Engineer: The most distinctive residue of this site is a tryptophan, sitting on a strand among phenylalanines and lysines. It belongs to a cold-shock protein from Streptomycetaceae, and the binder is a nanobody.

The target sequence: MSYDNKAEGQVKWFNSEKGFGFIAQDSEPDKPLPDVFVHYSAIIVEPGKYRELVDGQRVRFLITRGQKGLQAEEVEPLSKPVQGAHHRH

The starting nanobody: QVKLQESGGGLVQPGGSLRLSCASSVPLSNLISVGWYRQAPGKQRELVAGIVNGVYIQYADSVKGRFTISRDDAKNTVFLQMNSLTTEDTAVYYCNAVLVESFDSYDYWGQGTQVTVSS

Predicted starting complex, target first:
């Protein structure tokens, strides 16, 4: 049973070489929420796909407290990158 | 500004060991990522080992089991212990750190230290 308290947001940036980035949470303009760290190991991908994100990609995720602040887990991409694109280069 | 100073490179025979150090001008807890890259002549720079967010440790496949990254937060220093060296480990080794401010990332690099493995 999945948790219904998942957050949604947009990838602010993701460095594929280093395997991490930050997600900007959806929020009201006058009630900003902190950006959330994401490591590639938390990304849910289909078999055979790279564990990576693209800047601006919509995502759904769980928020936990990591060593340096908020951290995303079970990150589910809600939009797909362009077929054949490699953002590591 | 983050300044990084590598040391510990040199000439060593195959099968030997070296320990590289990287001193940081800021506490390591301020950095989201610290690690080591290397570049051999005619090759692109590659990740050797890294620590991300204080807990995620990664190694290139070619060095797993032979190299160990570690850190000493009291001395603001990152280490790379390199064992069972082969000639294919010959390269300039660079310390890298990533600082995140306002959730934007900034890369900092050391000057590099030469490691030469030859008989």
């Amino acid at each position: 049973m999945s948790y219904d308290n998942k957050a949604e947001g947009q990838v602010k940036w993701f460095n594929s070489e280093k395997g991490f980035g930050f997600i900007a949470q959806d929020s009201e303009p006058d009630k900003p929420l902190p950006d959330v760290f994401v490591h590639y190991s938390a990304i849910i991908v289909e078999p055979g796909k790279y564990r990576e994100l693209v800047d601006g990609q919509r995502v759904r995720f769980l928020i936990t407290r990591g060593q340096k602040g908020l951290q995303a887990e079970e990150v589910e991409p809600l939009s797909k990158p362009v077929q054949g694109a490699h953002h590591r280069h | 500004q983050v300044k990084l100073q590598e040391s510990g490179g040199g000439l060593v025979q195959p099968g030997g060991s070296l320990r590289l150090s990287c001193a940081s001008s800021v506490p390591l807890s301020n950095l989201i990522s610290v690690g080591w890259y290397r570049q051999a002549p005619g090759k692109q720079r590659e990740l050797v080992a890294g620590i991300v967010n204080g807990v995620y440790i990664q190694y290139a496949d070619s060095v797993k089991g032979r190299f160990t990254i570690s850190r000493d937060d009291a001395k603001n220093t990152v280490f790379l212990q390199m064992n069972s060296l082969t000639t294919e480990d010959t390269a300039v080794y660079y310390c890298n750190a990533v600082l995140v401010e306002s959730f934007d990332s900034y890369d900092y690099w050391g000057q590099g230290t030469q490691v030469t493995v030859s008989s």

What does the starting interface look like?

Analyst: The structures and outcomes here are all computed, and none is measured. Numbering runs sequentially along each chain, with no antibody scheme. The tryptophan is the target's W13, which forms an aromatic face with F20, F22 and F37. All three CDRs reach that face, and the binder also makes polar contacts with the target's K12, K18, K68 and Q71.

Engineer: What does S105P do in the binder's CDR3?

Analyst: It is predicted to be strongly beneficial and becomes the parent, the design against which later variants are compared. Serine and proline both rest against the target's W13, and the binder's F103 loses contact with the target's K12, so the contacts alone don't explain the gain. Proline may restrain the loop while presenting its ring to the tryptophan.

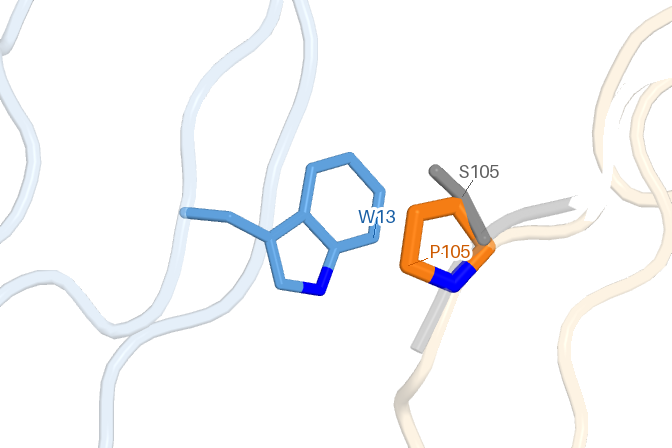
S105P beside the target's W13, with the old side chain gray, the new one orange and target residues blue. Throughout, dashed lines are the polar contacts of just the one model drawn; some don't hold up in repeat predictions, and the text doesn't count them.

Engineer: And F103W, in the same loop?

Analyst: That replacement is predicted to be deleterious. Tryptophan keeps phenylalanine's backbone hydrogen bond to the target's W13 and its contacts with F22, P34 and D35, and also reaches K12. No lost contact accounts for the result, though the larger ring may fit less comfortably.

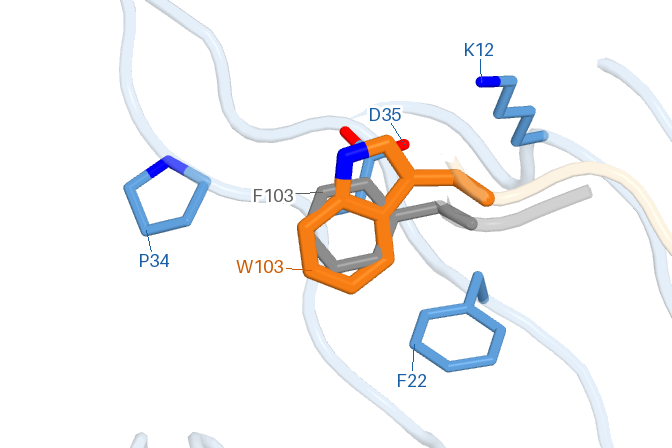
F103W with the target's K12, F22, P34 and D35.

Engineer: How does S33D fare in CDR1?

Analyst: The prediction is deleterious. Aspartate stays against the target's F20 and forms a salt bridge with K18, which also gains a hydrogen bond from the binder's N96. However, the binder's D107 loses its own bridge to K18, and its Y37 stops leaning on the target's E17. The new charge seems to compete with an existing partner.

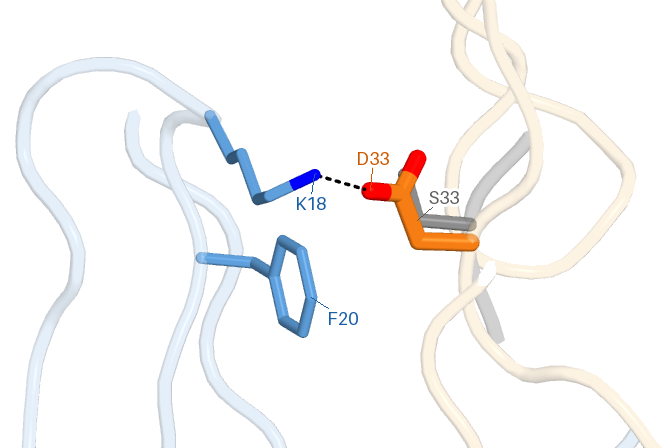
S33D with the target's K18 and F20.

Engineer: What about L28K, also in CDR1?

Analyst: It comes out strongly deleterious in the prediction. Leucine only grazes the target's K68. The new lysine hydrogen-bonds to K68 through its backbone, while the binder's S29 loses the equivalent bond. That exchange hardly explains so large a drop, but a positive charge near K68 may be unwelcome.

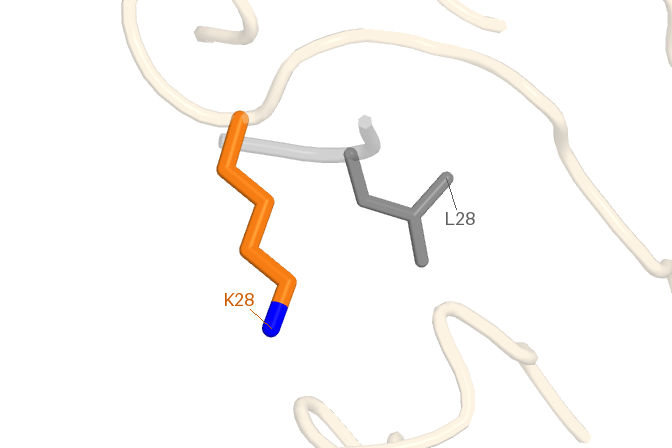
L28K, with no target residue close enough to be drawn.

Engineer: What happens with V52Y in CDR2?

Analyst: A strongly deleterious effect is predicted. Valine nestles against the target's F20 and F37, whereas the tyrosine variant cannot be placed on the target with confidence. The space may be too tight for a ring.

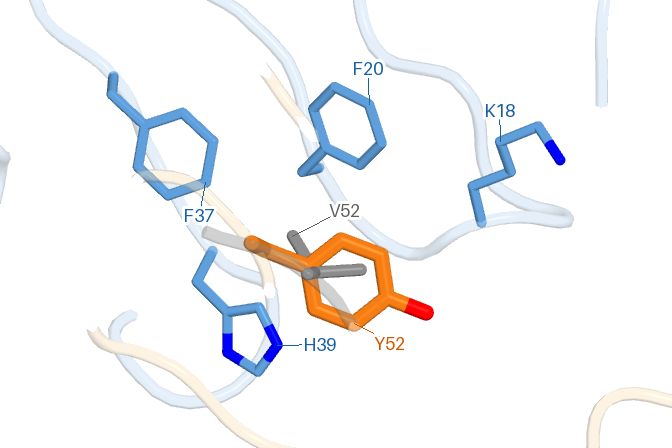
V52Y with the target's K18, F20, F37 and H39.

Engineer: Back in CDR3, what does P105A give?

Analyst: Alanine is predicted to be strongly deleterious. It still touches the target's W13, as proline does and serine did. Mere contact is apparently insufficient, which points to proline's shape or rigidity.

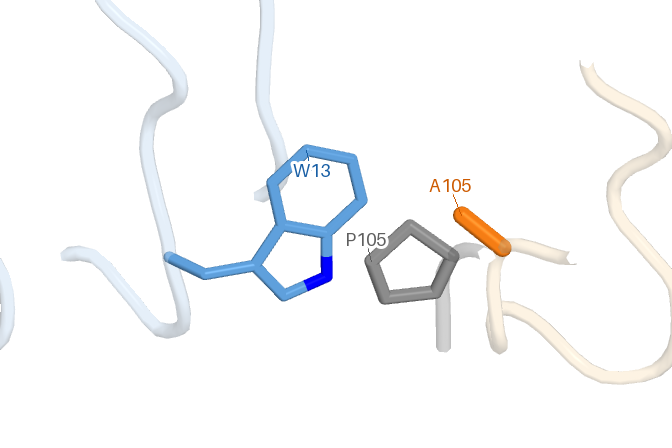
P105A beside the target's W13.

Engineer: And Y56N in CDR2?

Analyst: The predicted effect is strongly deleterious. Tyrosine lies against the target's H39 and hydrogen-bonds to Q71. Asparagine keeps the H39 contact but loses the bond, probably because it is too short to serve both.

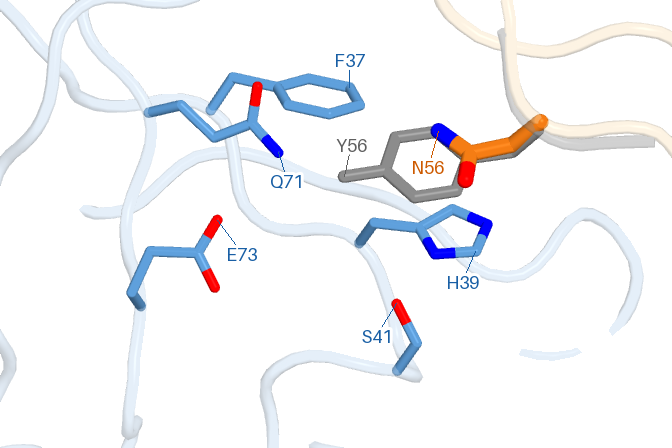
Y56N with the target's F37, H39, S41, Q71 and E73.

Engineer: How does CDR3 take V100Y?

Analyst: This variant is predicted to be deleterious. Either side chain meets the target's F22, but with tyrosine the binder's F103 loses both F22 and its backbone bond to W13. The binder's S29 also loses its bond to the target's K68. The added bulk seems to displace neighbouring contacts.

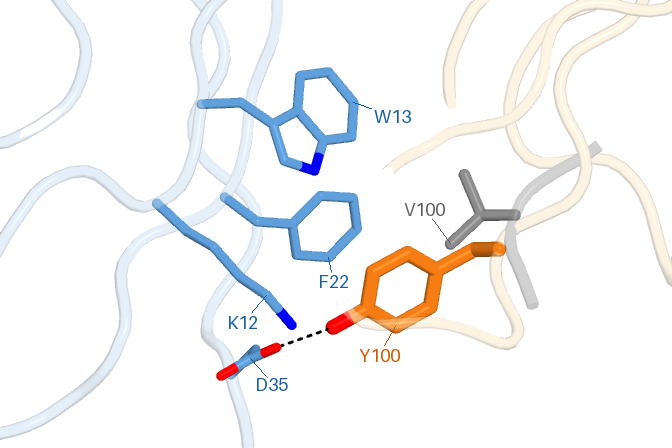
V100Y with the target's K12, W13, F22 and D35.

Engineer: What does P105Y do?

Analyst: Tyrosine there is predicted to be strongly deleterious. It keeps the contact with the target's W13 and adds a hydrogen bond to N15, while the binder's N96 gains one to K18. Meanwhile the salt bridge from the binder's D104 to K12 disappears, as does the packing of the binder's Y37 against E17. The new bonds apparently cannot make up for giving up proline.

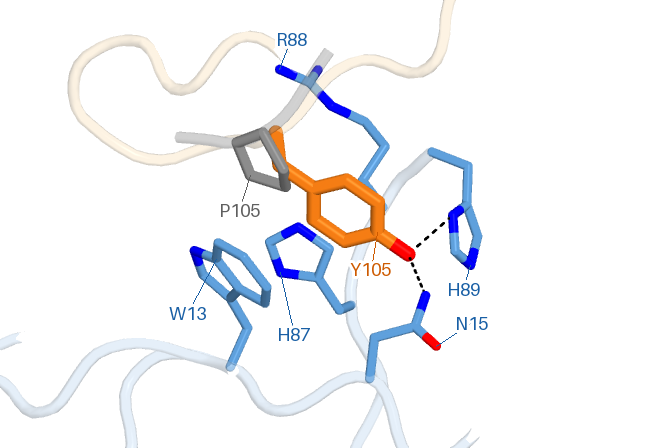
P105Y with the target's W13, N15, H87, R88 and H89.

Engineer: What about I32Y in CDR1?

Analyst: It is predicted to be beneficial, and this variant becomes the parent, keeping P105. Isoleucine touches the target's F20 and F37, and tyrosine extends that to F22 and K68. Broader coverage of the aromatic face plausibly outweighs the loss of the backbone bond from the binder's L31 to K68.

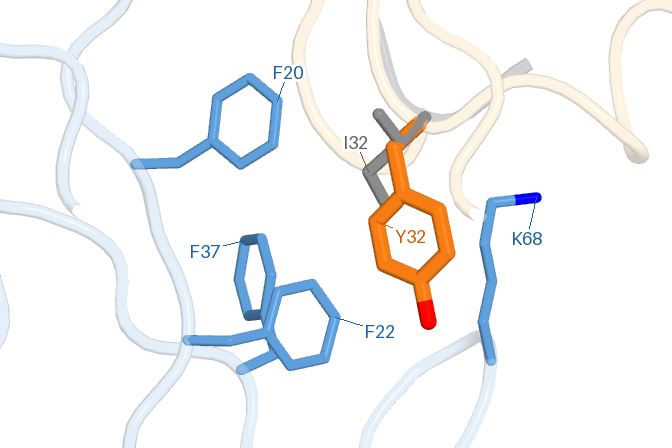
I32Y with the target's F20, F22, F37 and K68.

Engineer: And F103R in CDR3?

Analyst: Arginine is predicted to be deleterious. The backbone bond to the target's W13 and the D35 contact persist, but F22 and P34 are traded for K12, a like charge. Together with the tryptophan result, this suggests that phenylalanine has both a suitable size and a suitable nonpolar surface.

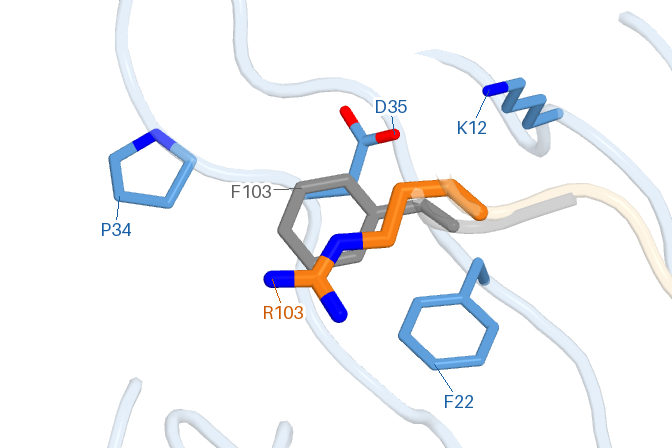
F103R with the target's K12, F22, P34 and D35.

Engineer: How does V52S fare in CDR2?

Analyst: The prediction is strongly deleterious. In this parent, valine touches the target's F20, F37 and H39, and with serine no reliable complex emerges. Since both a larger ring and a smaller polar group do badly, the position seems to need compact hydrophobic filling.

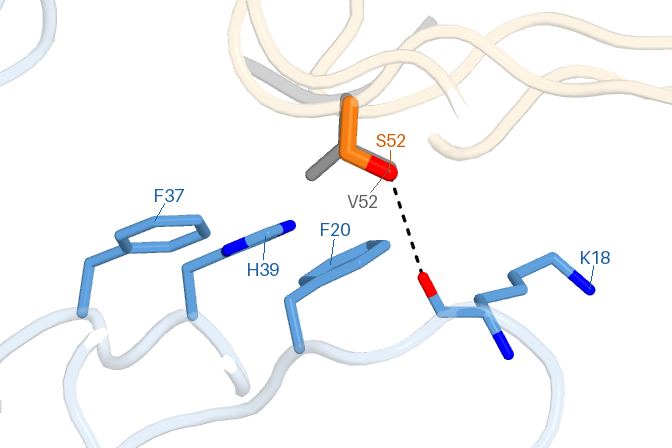
V52S with the target's K18, F20, F37 and H39.

Engineer: What comes of D107W in CDR3?

Analyst: That replacement is predicted to be strongly deleterious. Aspartate forms a salt bridge with the target's K18, which tryptophan cannot do, and the variant's placement becomes uncertain. The lost charge, the added bulk or both could be responsible.

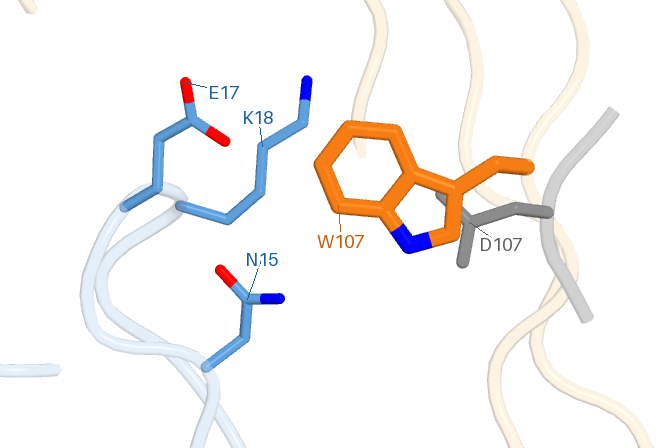
D107W with the target's N15, E17 and K18.

Engineer: And S33F in CDR1?

Analyst: A beneficial effect is predicted, so F33 joins Y32 and P105 in the parent. Serine touches only the target's F20, while phenylalanine lies against K18 too, and the binder's N53 gains a hydrogen bond to K68. The ring may cover the lysine's hydrocarbon stem without competing for its charge, as aspartate seemed to.

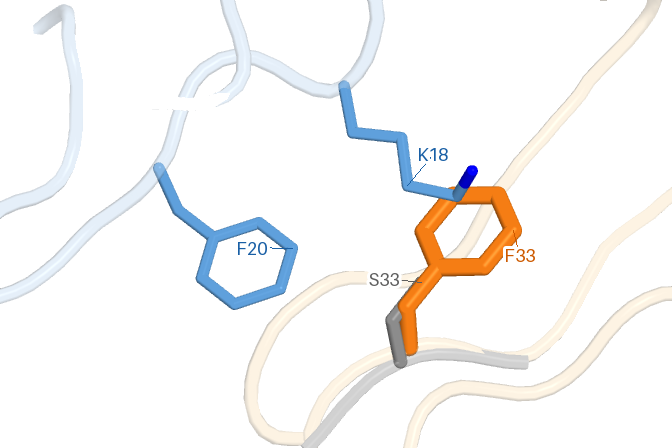
S33F with the target's K18 and F20.

Engineer: What does L31Y do in the same loop?

Analyst: It is predicted to be neutral, and the parent stays. Leucine and tyrosine each just brush the target's K68, so the ring has little to work with. The binder's N53 loses its bond to K68 at no evident cost.

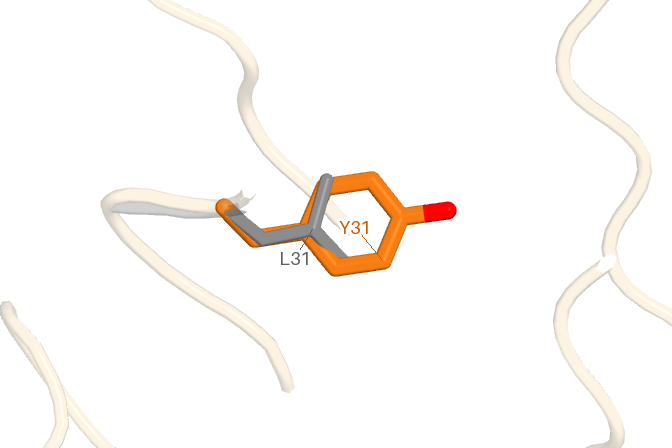
L31Y, with no target residue close enough to be drawn.

Engineer: And N53P in CDR2?

Analyst: Proline here is predicted to be strongly deleterious. Asparagine rests against the target's F37 and hydrogen-bonds to K68, whereas proline only skims K68. The binder's V52 loses F37, its Y56 loses the bond to Q71, and its V55 shifts from Q67 to F37 and H39. The binder's L31 regains its backbone bond to K68, but CDR2 appears to be pulled out of position.

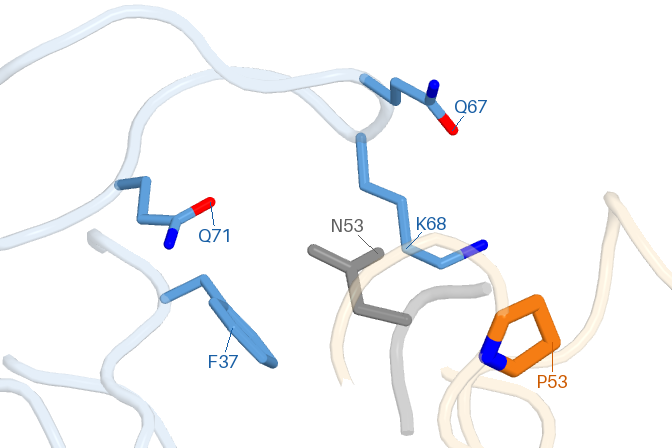
N53P with the target's F37, Q67, K68 and Q71.

Engineer: Which design comes out best overall?

Analyst: The one carrying I32Y+S33F+S105P. Together these replacements are predicted to be strongly beneficial relative to the start, and the modelled interface is confident.

Its sequence: QVKLQESGGGLVQPGGSLRLSCASSVPLSNLYFVGWYRQAPGKQRELVAGIVNGVYIQYADSVKGRFTISRDDAKNTVFLQMNSLTTEDTAVYYCNAVLVESFDPYDYWGQGTQVTVSS

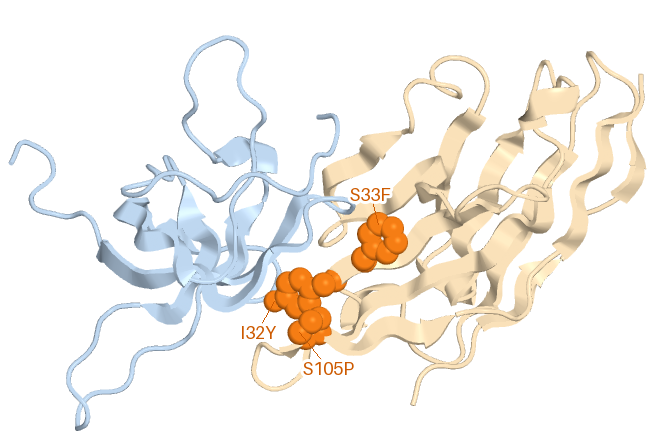
The whole final complex, with the target pale blue, the binder pale orange and the side chains that differ from the start as orange spheres.

Engineer: So what does this target want from a binder?

Analyst: The predictions favor covering its aromatic face with side chains matched to the available space. On the binder, that means proline at 105 against W13, aromatic rings at 32 and 33 over the F20 region, compact valines at 52 and 100, and phenylalanine at 103 beside F22 and P34. Around the edge, they favor keeping the binder's D107 paired with K18, Y56 reaching Q71 and N53 against F37, while position 31 tolerates either leucine or tyrosine.

They disfavor bulkier residues at 52, 100, 103 and 107, small polar ones at 52 and 56, a competing acid at 33, positive charges at 28 and 103, and proline at 53. A new hydrogen bond or salt bridge is no sure gain when it comes at the expense of existing contacts.